Interviewer: The target is a BrnT family toxin from Nostocales: MLESVNGFDWDKGNSAKCWNRVSKEEIEYLFQQSGVLIAPDIKHSQDEDRYLAIGISSQQKYIFVAFTLRNKQDEILIRPISARYMRDTEVQKYGQNFPKT

The starting nanobody, numbered sequentially along its chain, is: QVQLVESGGGLVQAGGSLRLSCAASGSISNAFFLGWYRQAPGKERELVAAIILDDYINYADSVKGRFTISRDNAKNTVYLQMNSLKPEDTAVYYCNFARPVRGRGGVTSEEYWGKGTPVTVSS

The predicted pose of the binder on its target:
Amino acid sequence: MLESVNGFDWDKGNSAKCWNRVSKEEIEYLFQQSGVLIAPDIKHSQDEDRYLAIGISSQQKYIFVAFTLRNKQDEILIRPISARYMRDTEVQKYGQNFPKT
Amino acid sequence: QVQLVESGGGLVQAGGSLRLSCAASGSISNAFFLGWYRQAPGKERELVAAIILDDYINYADSVKGRFTISRDNAKNTVYLQMNSLKPEDTAVYYCNFARPVRGRGGVTSEEYWGKGTPVTVSS
């Protein structure tokens, strides 16, 4: 799925919501890691499948990113919808499975 | 290896309720995804309820307010409480969970599916 992706779809509608919590660099780094976990999520619109990504950011923090895939000009782009750091309880349960440097 | 077994399906009249159970043969406490899917004849399988991580719970619009997903980690069981059932809820219901596993190439997800439990809602 992620191997066919050509980049990220950022605009005014999603960037402020995401970057206030987790930087652009951290979000983009997550999707480049071989250890990223992807889960399906419930669609909130009929036109877009929605997913959740879980893993480690460029700051070595555990993050959770909701996203959809957008097809623009024959390129498939990741469109992040929201992002946050994992809570302590989530880190306790899942952090042991993600490599740290 | 974890085995999932659904139960609680059957025939029910419209307006009725059913509670589906999905019993796992092993621990589900480290699942990052727990979900209930359904598939009506001739339709694609659809996700209707999900628990992601500990507290991110979502429902398909068609079931929101009527269905409730829950988990009991001590019993290794996931539940779907289905209220105010309608004929369009008729389907085979499948539970699914995914957990992270560390392998030789890094972290991947390990996914498990039940065999399904049929639900028929009559008018």
């Amino acid at each position: 799925m992620l191997e066919s992706v050509n980049g990220f779809d950022w605009d005014k509608g999603n960037s402020a919501k995401c970057w206030n919590r987790v930087s652009k660099e951290e979000i983009e780094y997550l999707f480049q890691q071989s250890g990223v976990l992807i889960a399906p999520d419930i669609k909130h619109s009929q036109d877009e499948d929605r997913y959740l990504a879980i893993g480690i950011s460029s700051q070595q923090k555990y993050i959770f990113v909701a996203f959809t895939l957008r097809n623009k000009q024959d390129e498939i782009l990741i469109r992040p919808i929201s992002a946050r750091y994992m809570r302590d309880t989530e880190v306790q349960k899942y952090g042991q499975n993600f490599p740290k440097t | 290896q974890v085995q999932l077994v659904e139960s609680g399906g059957g025939l029910v009249q419209a307006g009725g309720s059913l509670r589906l159970s999905c019993a796992a043969s092993g621990s589900i406490s480290n699942a990052f995804f727990l979900g209930w899917y359904r598939q009506a004849p001739g339709k694609e399988r659809e996700l209707v309820a999900a628990i992601i991580l500990d507290d991110y719970i979502n429902y398909a619009d068609s079931v929101k307010g009527r269905f409730t997903i829950s988990r009991d980690n001590a019993k290794n069981t996931v539940y779907l409480q289905m209220n105010s059932l309608k004929p369009e809820d008729t389907a085979v219901y499948y539970c699914n969970f995914a957990r992270p596993v560390r392998g030789r190439g890094g972290v991947t997800s390990e996914e498990y599916w039940g065999k399904g439990t049929p639900v028929t809602v009559s008018s």

Designer: Every structure and binding outcome here comes from computation, and nothing has been measured.

Interviewer: The first trial pairs D55Q with R102T. In CDR2, D55 forms a salt bridge with target R87 but lies near the like-charged target E90. In CDR3, R102 hydrogen-bonds to the backbone of target Q96. Do these swaps damage the interface?

Designer: Yes, predicted binding suffers badly, and no reliable complex emerges. Losing the salt bridge or the hydrogen bond could matter, but I can't separate the swaps. The starting design remains the current lead.

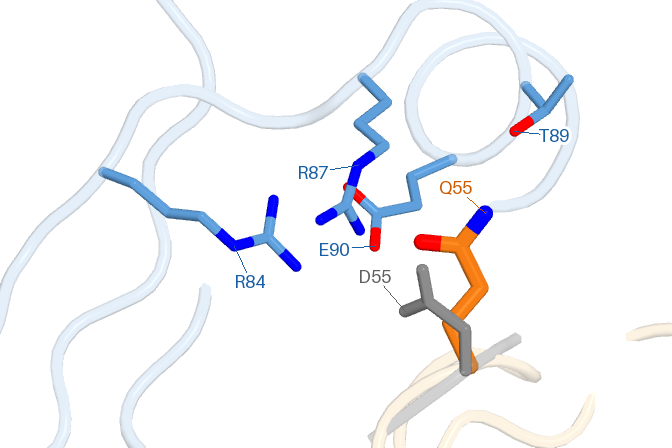
D55Q laid onto the earlier pose near target R87 and E90, with the old side chain gray, the new one orange and target residues blue. Throughout, dashed lines are the polar contacts of just the one model drawn; a bond that most other predictions lack is treated as absent in the text.

Interviewer: Y59 in CDR2 only grazes target I42. Is binding lost with Y59L?

Designer: Yes, predicted binding declines. Leucine still grazes I42, but binder A31, F32 and L53 all lose their contacts with target Y94. The tyrosine may support the binder's loops indirectly.

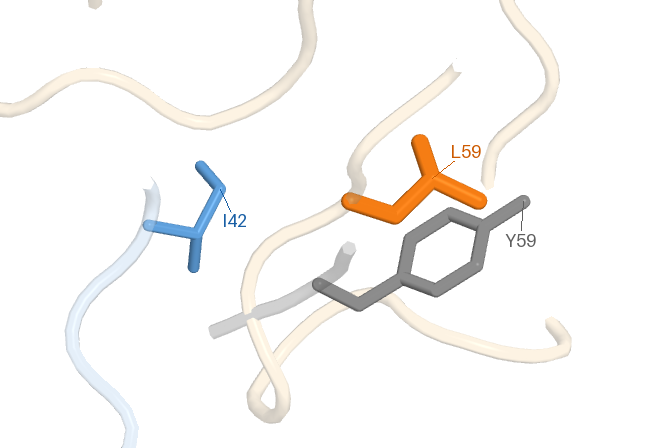
Y59L beside target I42.

Interviewer: What does Y59R, a positive charge at that same position, do to binding?

Designer: It sharply weakens predicted binding, leaving the pose uncertain. Such a light contact can't explain that, though a flexible, charged chain may be a poor structural substitute for the ring.

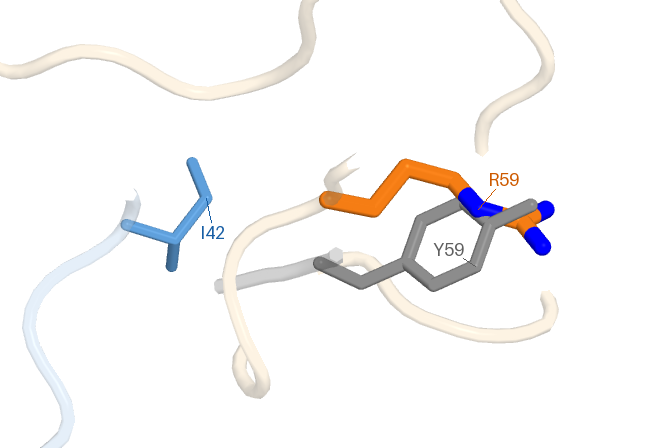
Y59R with target I42.

Interviewer: N58 in CDR2 hydrogen-bonds to target D41 and rests against target I42. What's your best estimate for N58Y?

Designer: Much weaker binding, by this estimate, with no dependable pose. Tyrosine probably can't reproduce the short amide's hydrogen bond, and its ring may crowd this target loop.

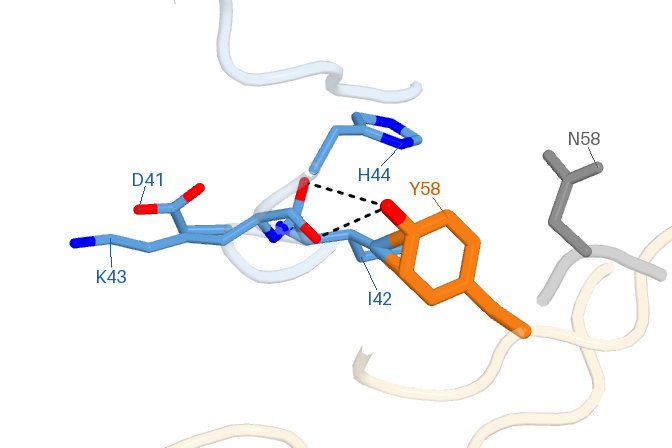
N58Y near target D41, I42, K43 and H44.

Interviewer: I52 in CDR2 contacts L52 on a target strand. Would I52V make the binder better?

Designer: Probably, yes: predicted binding improves, and this becomes the current lead. Valine touches both target L52 and F64. Binder L53 gains contact with target K93, and binder D55 with target T89 and E90, although binder A31 and F32 lose target Y94. Trimming one carbon may let CDR2 settle closer to the hydrophobic surface.

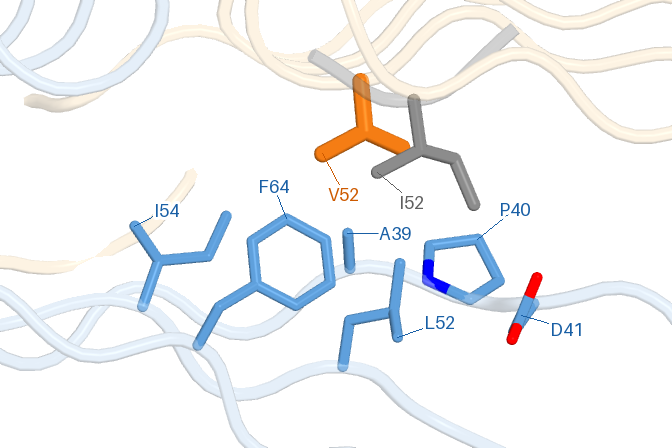
I52V among target A39, L52, I54 and F64.

Interviewer: With valine in place, Y59 still just brushes target I42. Does Y59R damage this interface?

Designer: Yes, modelled binding suffers greatly. Arginine keeps the faint contact, but binder Y56 loses its hydrogen bond and packing with target D41, and binder F32 loses target A39. Again, the effect seems to spread through other residues.

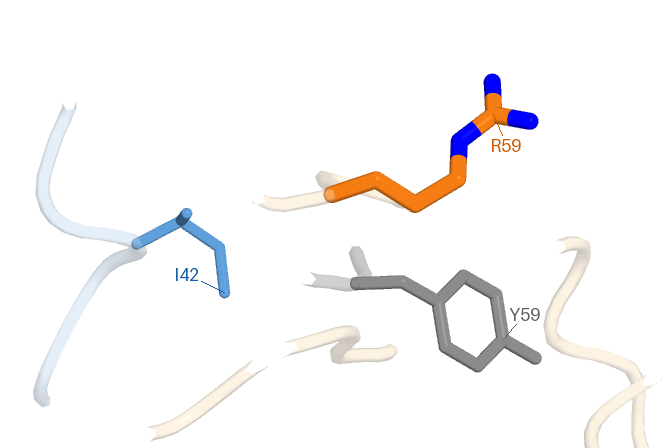
Y59R beside target I42 in the design carrying I52V.

Interviewer: F33 in CDR1 lies against target A39 and P40. Is binding lost with F33G?

Designer: Yes, predicted binding declines steeply, and the binder has no convincing placement. Glycine removes the ring covering those small nonpolar residues and probably loosens the loop too.

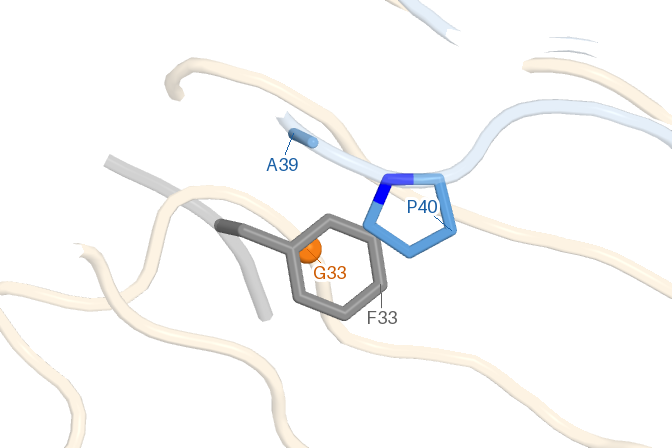
F33G opposite target A39 and P40.

Interviewer: P100 in CDR3 touches target L37 and N97 in the starting design. What does P100L do to the current lead?

Designer: It greatly weakens predicted binding, and no trustworthy pose is found. Leucine is also nonpolar, so the missing ingredient may be proline's restraint on the CDR3 backbone.

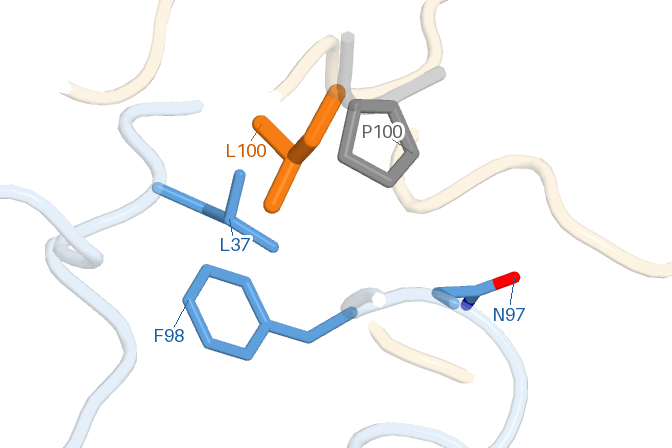
P100L laid onto the earlier pose near target L37, N97 and F98.

Interviewer: F33Y keeps the ring that covers target A39 and P40 and adds a hydroxyl. Does it strengthen, weaken or preserve binding?

Designer: It weakens it severely, by this estimate, again without a credible complex. The hydroxyl may lack room or a polar partner. Taken with glycine, this suggests a close fit to phenylalanine.

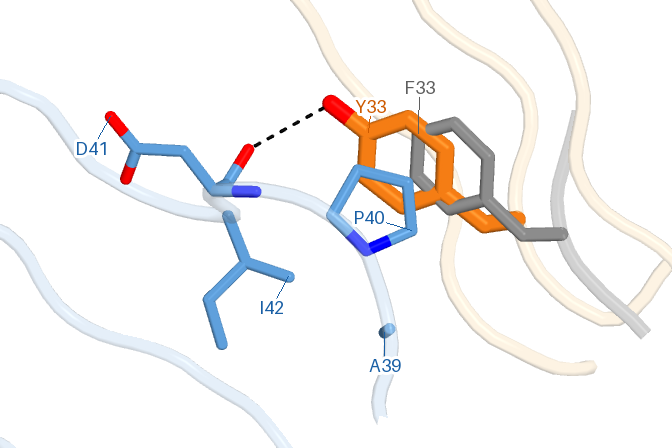
F33Y near target A39, P40, D41 and I42.

Interviewer: In the current lead, D55 hydrogen-bonds to target T89 and presses against the like-charged target E90, while R102 hydrogen-bonds to the backbone of target P99. Would D55S with R102P make the binder better?

Designer: Probably, yes. Predicted binding improves, and both swaps join the current lead. Serine hydrogen-bonds to E90, while proline makes no lasting target contact. Binder A31 and F32 regain target Y94 and binder V107 gains target L37, though binder L53 and D54 lose packing against target K93.

Serine may relieve repulsion, and proline may stiffen CDR3, but neither is tested alone. Since the D55Q pair also removes the charge, neutrality at 55 is no guarantee.

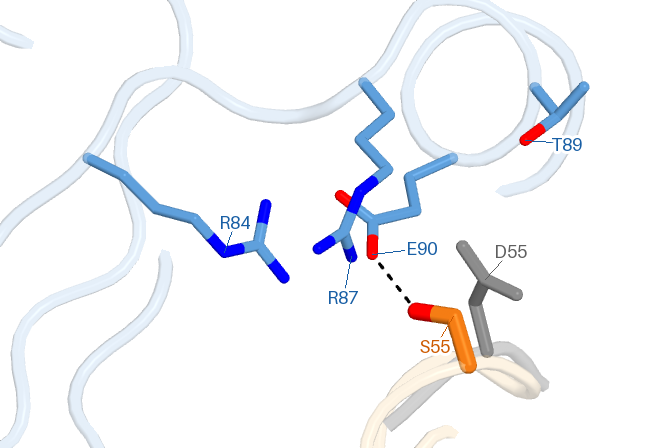
D55S near target R87, T89 and E90.

Interviewer: Next come S29A and F33W, both in CDR1. S29 makes a backbone hydrogen bond with target K93, and F33 covers target A39 and P40. Do they damage the interface?

Designer: Yes, predicted binding suffers heavily, and the pose is unresolved. Alanine could in principle keep a backbone bond, so I suspect tryptophan's bulk, given the other results at 33. The pairing leaves that unproven.

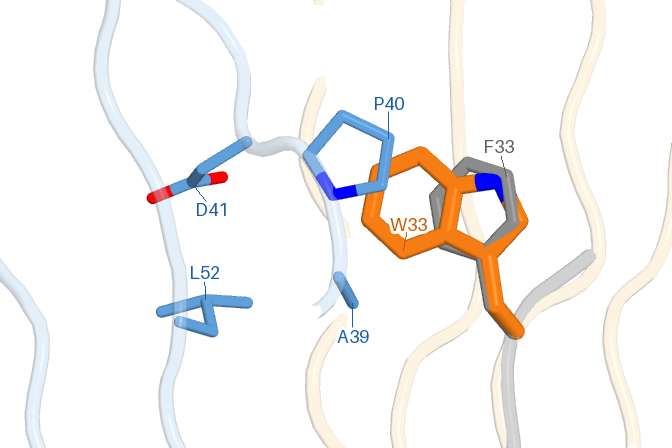
F33W laid onto the earlier pose near target A39, P40, D41 and L52.

Interviewer: Y59 skims target I42, and P100 now contacts target N97. Is binding lost with Y59H plus P100Y?

Designer: Yes, predicted binding declines. Histidine still skims I42, and the new tyrosine reaches target L37 and F98. Binder D54 regains packing with target K93, but binder A31 and F32 lose target Y94, and binder V107 loses target L37. A large residue can apparently fit at 100, perhaps at its neighbours' expense, although either swap could be responsible.

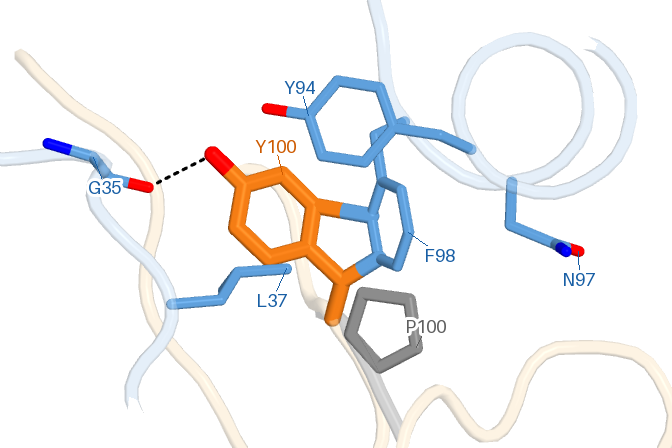
P100Y among target L37, Y94, N97 and F98.

Interviewer: V52 touches target L52 and F64. Y56, also in CDR2, touches both and hydrogen-bonds to target D41. What do V52I and Y56M together do to binding?

Designer: They weaken it greatly in the prediction. Isoleucine retains only target L52, and methionine only F64. Binder L53, S55 and V107 also lose packing with target M86, E90 and G35, respectively. Reversing a helpful swap probably costs something, and methionine lacks tyrosine's flat ring and hydroxyl, but their shares are unknown.

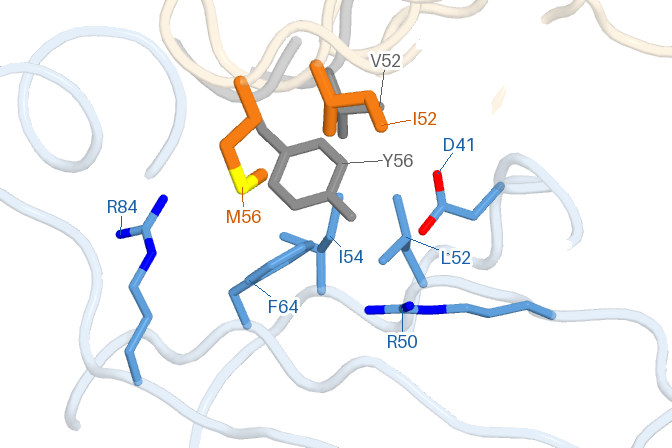
Y56M and V52I near target D41, L52, I54 and F64.

Interviewer: A98 in CDR3 has no consistent contact with the target. What's your best estimate for A98L?

Designer: Stronger binding, by this estimate, so it joins the current lead. Leucine reaches target A39, which binder F32 and F33 also touch. It probably fills spare space at that nonpolar patch, and the other contacts hold.

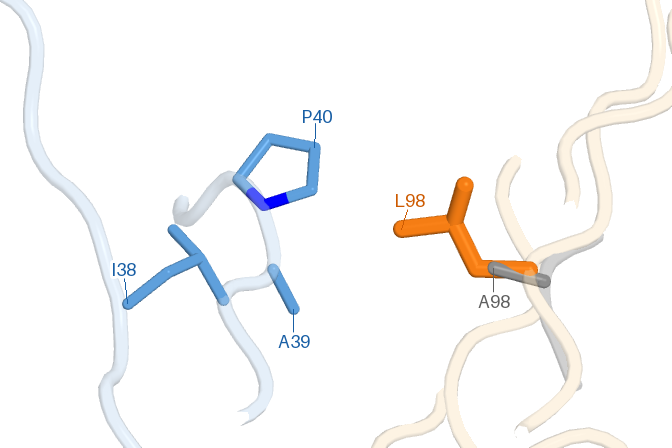
A98L beside target I38, A39 and P40.

Interviewer: N58 hydrogen-bonds to target D41 and contacts target I42, while G105 in CDR3 lightly brushes target S34 and G35. Would N58D with G105T make the binder better?

Designer: Probably not; predicted binding looks worse. Aspartate keeps I42, and both it and binder D61 form hydrogen bonds to target H44. However, the bond to D41 gives way to two negative charges side by side. That repulsion is a plausible cause, though threonine, which brushes only S34, may contribute.

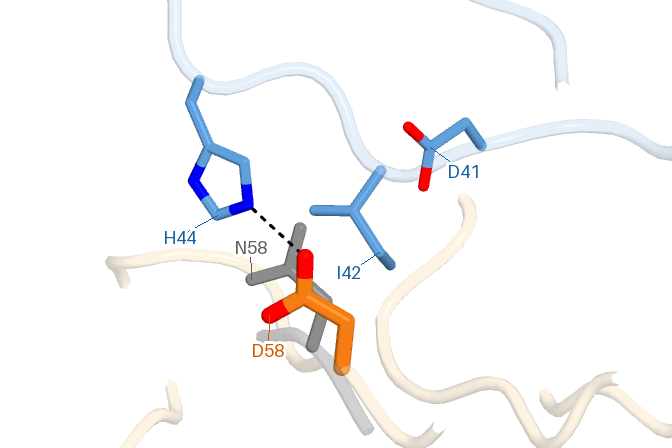
N58D near target D41, I42 and H44.

Interviewer: F32 in CDR1 spans target L37, A39, I54 and Y94. Does F32V damage the interface?

Designer: Yes, predicted binding suffers greatly. Valine keeps only L37. Binder A31 also loses its backbone hydrogen bond to target Y94, and binder V107 loses target G35. Valine seems too short to bridge the target's strands and helix as the ring does.

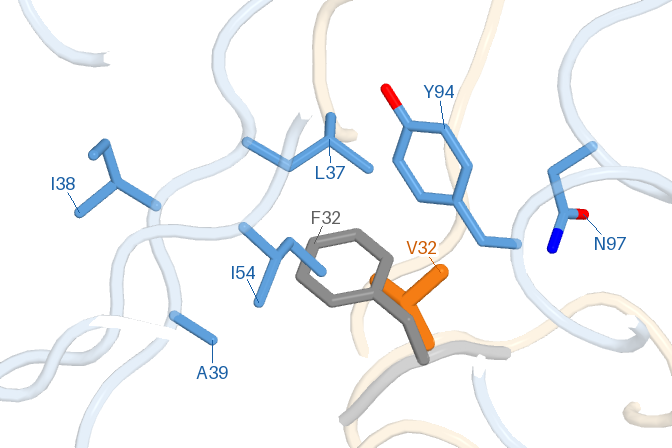
F32V among target L37, A39, I54 and Y94.

Interviewer: L53 in CDR2 nestles among target I54, F64, M86, E90 and Y94. Is binding lost with L53D?

Designer: Yes, modelled binding falls sharply, and the pose shifts. Aspartate touches F64 and hydrogen-bonds to Y94, but sits close to the negative E90. Binder F32 and P100 pick up contacts, while binder S55 loses target E90 and binder A31 loses its bond to Y94. A charge probably fits poorly in this mostly hydrophobic pocket, especially beside another acid.

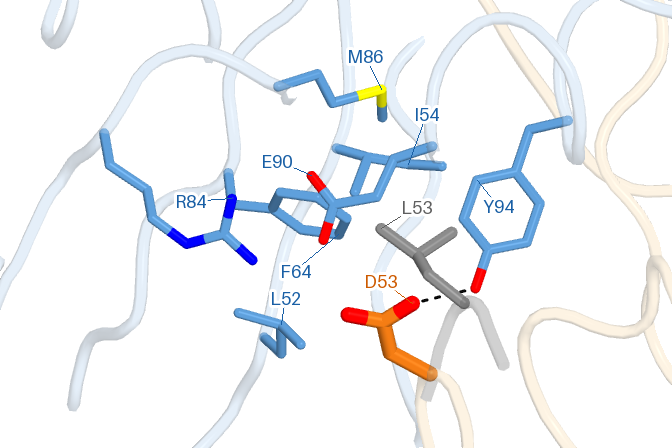
L53D among target I54, F64, M86, E90 and Y94.

Interviewer: What does L53Y, putting an aromatic ring in that same pocket, do to binding?

Designer: It weakens predicted binding by a wide margin. Tyrosine keeps target I54 and Y94 but misses F64, M86 and E90. Binder A31 and F32 lose Y94, and binder S55 loses its bond to E90, with a new contact between binder V107 and target V36 in return. The pocket seems to need leucine's shape as well as its nonpolar character.

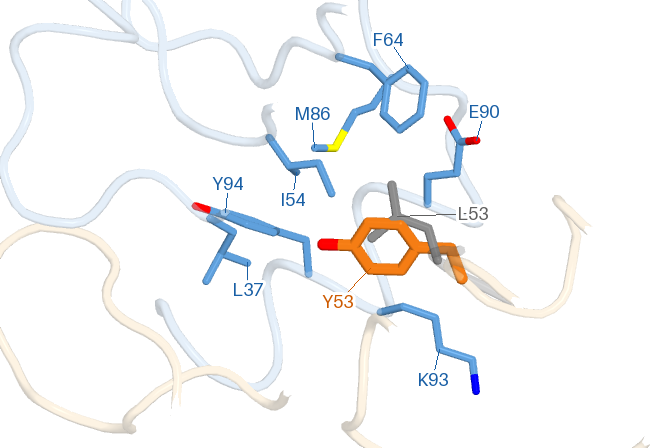
L53Y among target I54, F64, M86, E90 and Y94.

Interviewer: G106 in CDR3 makes only glancing contact with target N97 and P99. Does G106L strengthen, weaken or preserve binding?

Designer: It weakens it, by this estimate. Leucine meets target S34, but neighbouring binder V107 loses target F98. Glycine may allow a bend in the loop that positions V107.

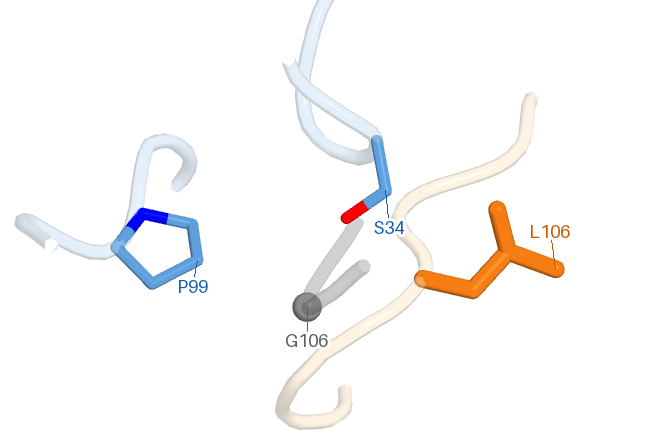
G106L near target S34 and P99.

Interviewer: Which design comes out best overall?

Designer: The one carrying I52V, D55S, A98L and R102P. Its predicted binding is far better than the starting design's, and its interface is modelled with confidence. Its sequence is: QVQLVESGGGLVQAGGSLRLSCAASGSISNAFFLGWYRQAPGKERELVAAIVLDSYINYADSVKGRFTISRDNAKNTVYLQMNSLKPEDTAVYYCNFLRPVPGRGGVTSEEYWGKGTPVTVSS

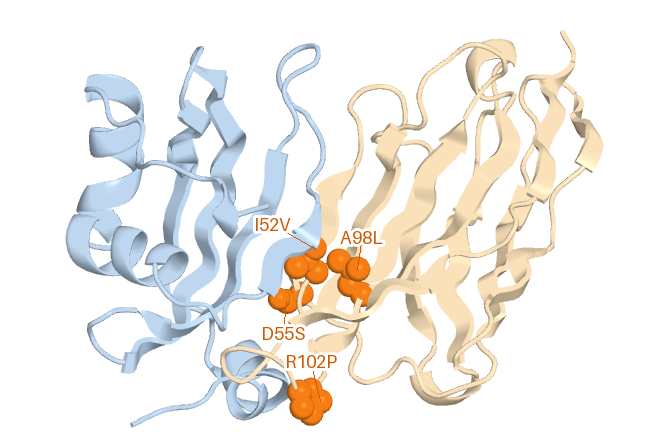
The whole final complex, with the target pale blue, the binder pale orange and side chains that differ from the start as orange spheres.

Interviewer: What does this target want from a binder?

Designer: The predictions favor closely fitted hydrophobic side chains over the target's strands and the adjoining helix at Y94. On the binder, that means phenylalanine at 32 and 33, valine at 52, leucine at 53 in the pocket by target F64, and leucine at 98 reaching target A39.

Around that core, they favor neutral hydrogen-bonding groups facing the target's acids: binder Y56 and N58 at D41, and binder S55 at E90, though the evidence for 55 and 56 comes from paired swaps. The best design also keeps a salt bridge from binder D54 to target K93 and a backbone bond from binder A31 to target Y94. Binder Y59, P100 and G106 seem worth keeping despite their limited contacts, perhaps because they shape the loops.

The predictions argue against placing negative charges beside target D41 or E90, shrinking binder F32 or F33, and enlarging binder F33, L53 or N58. A new contact is a poor bargain when it displaces those already carrying the interface.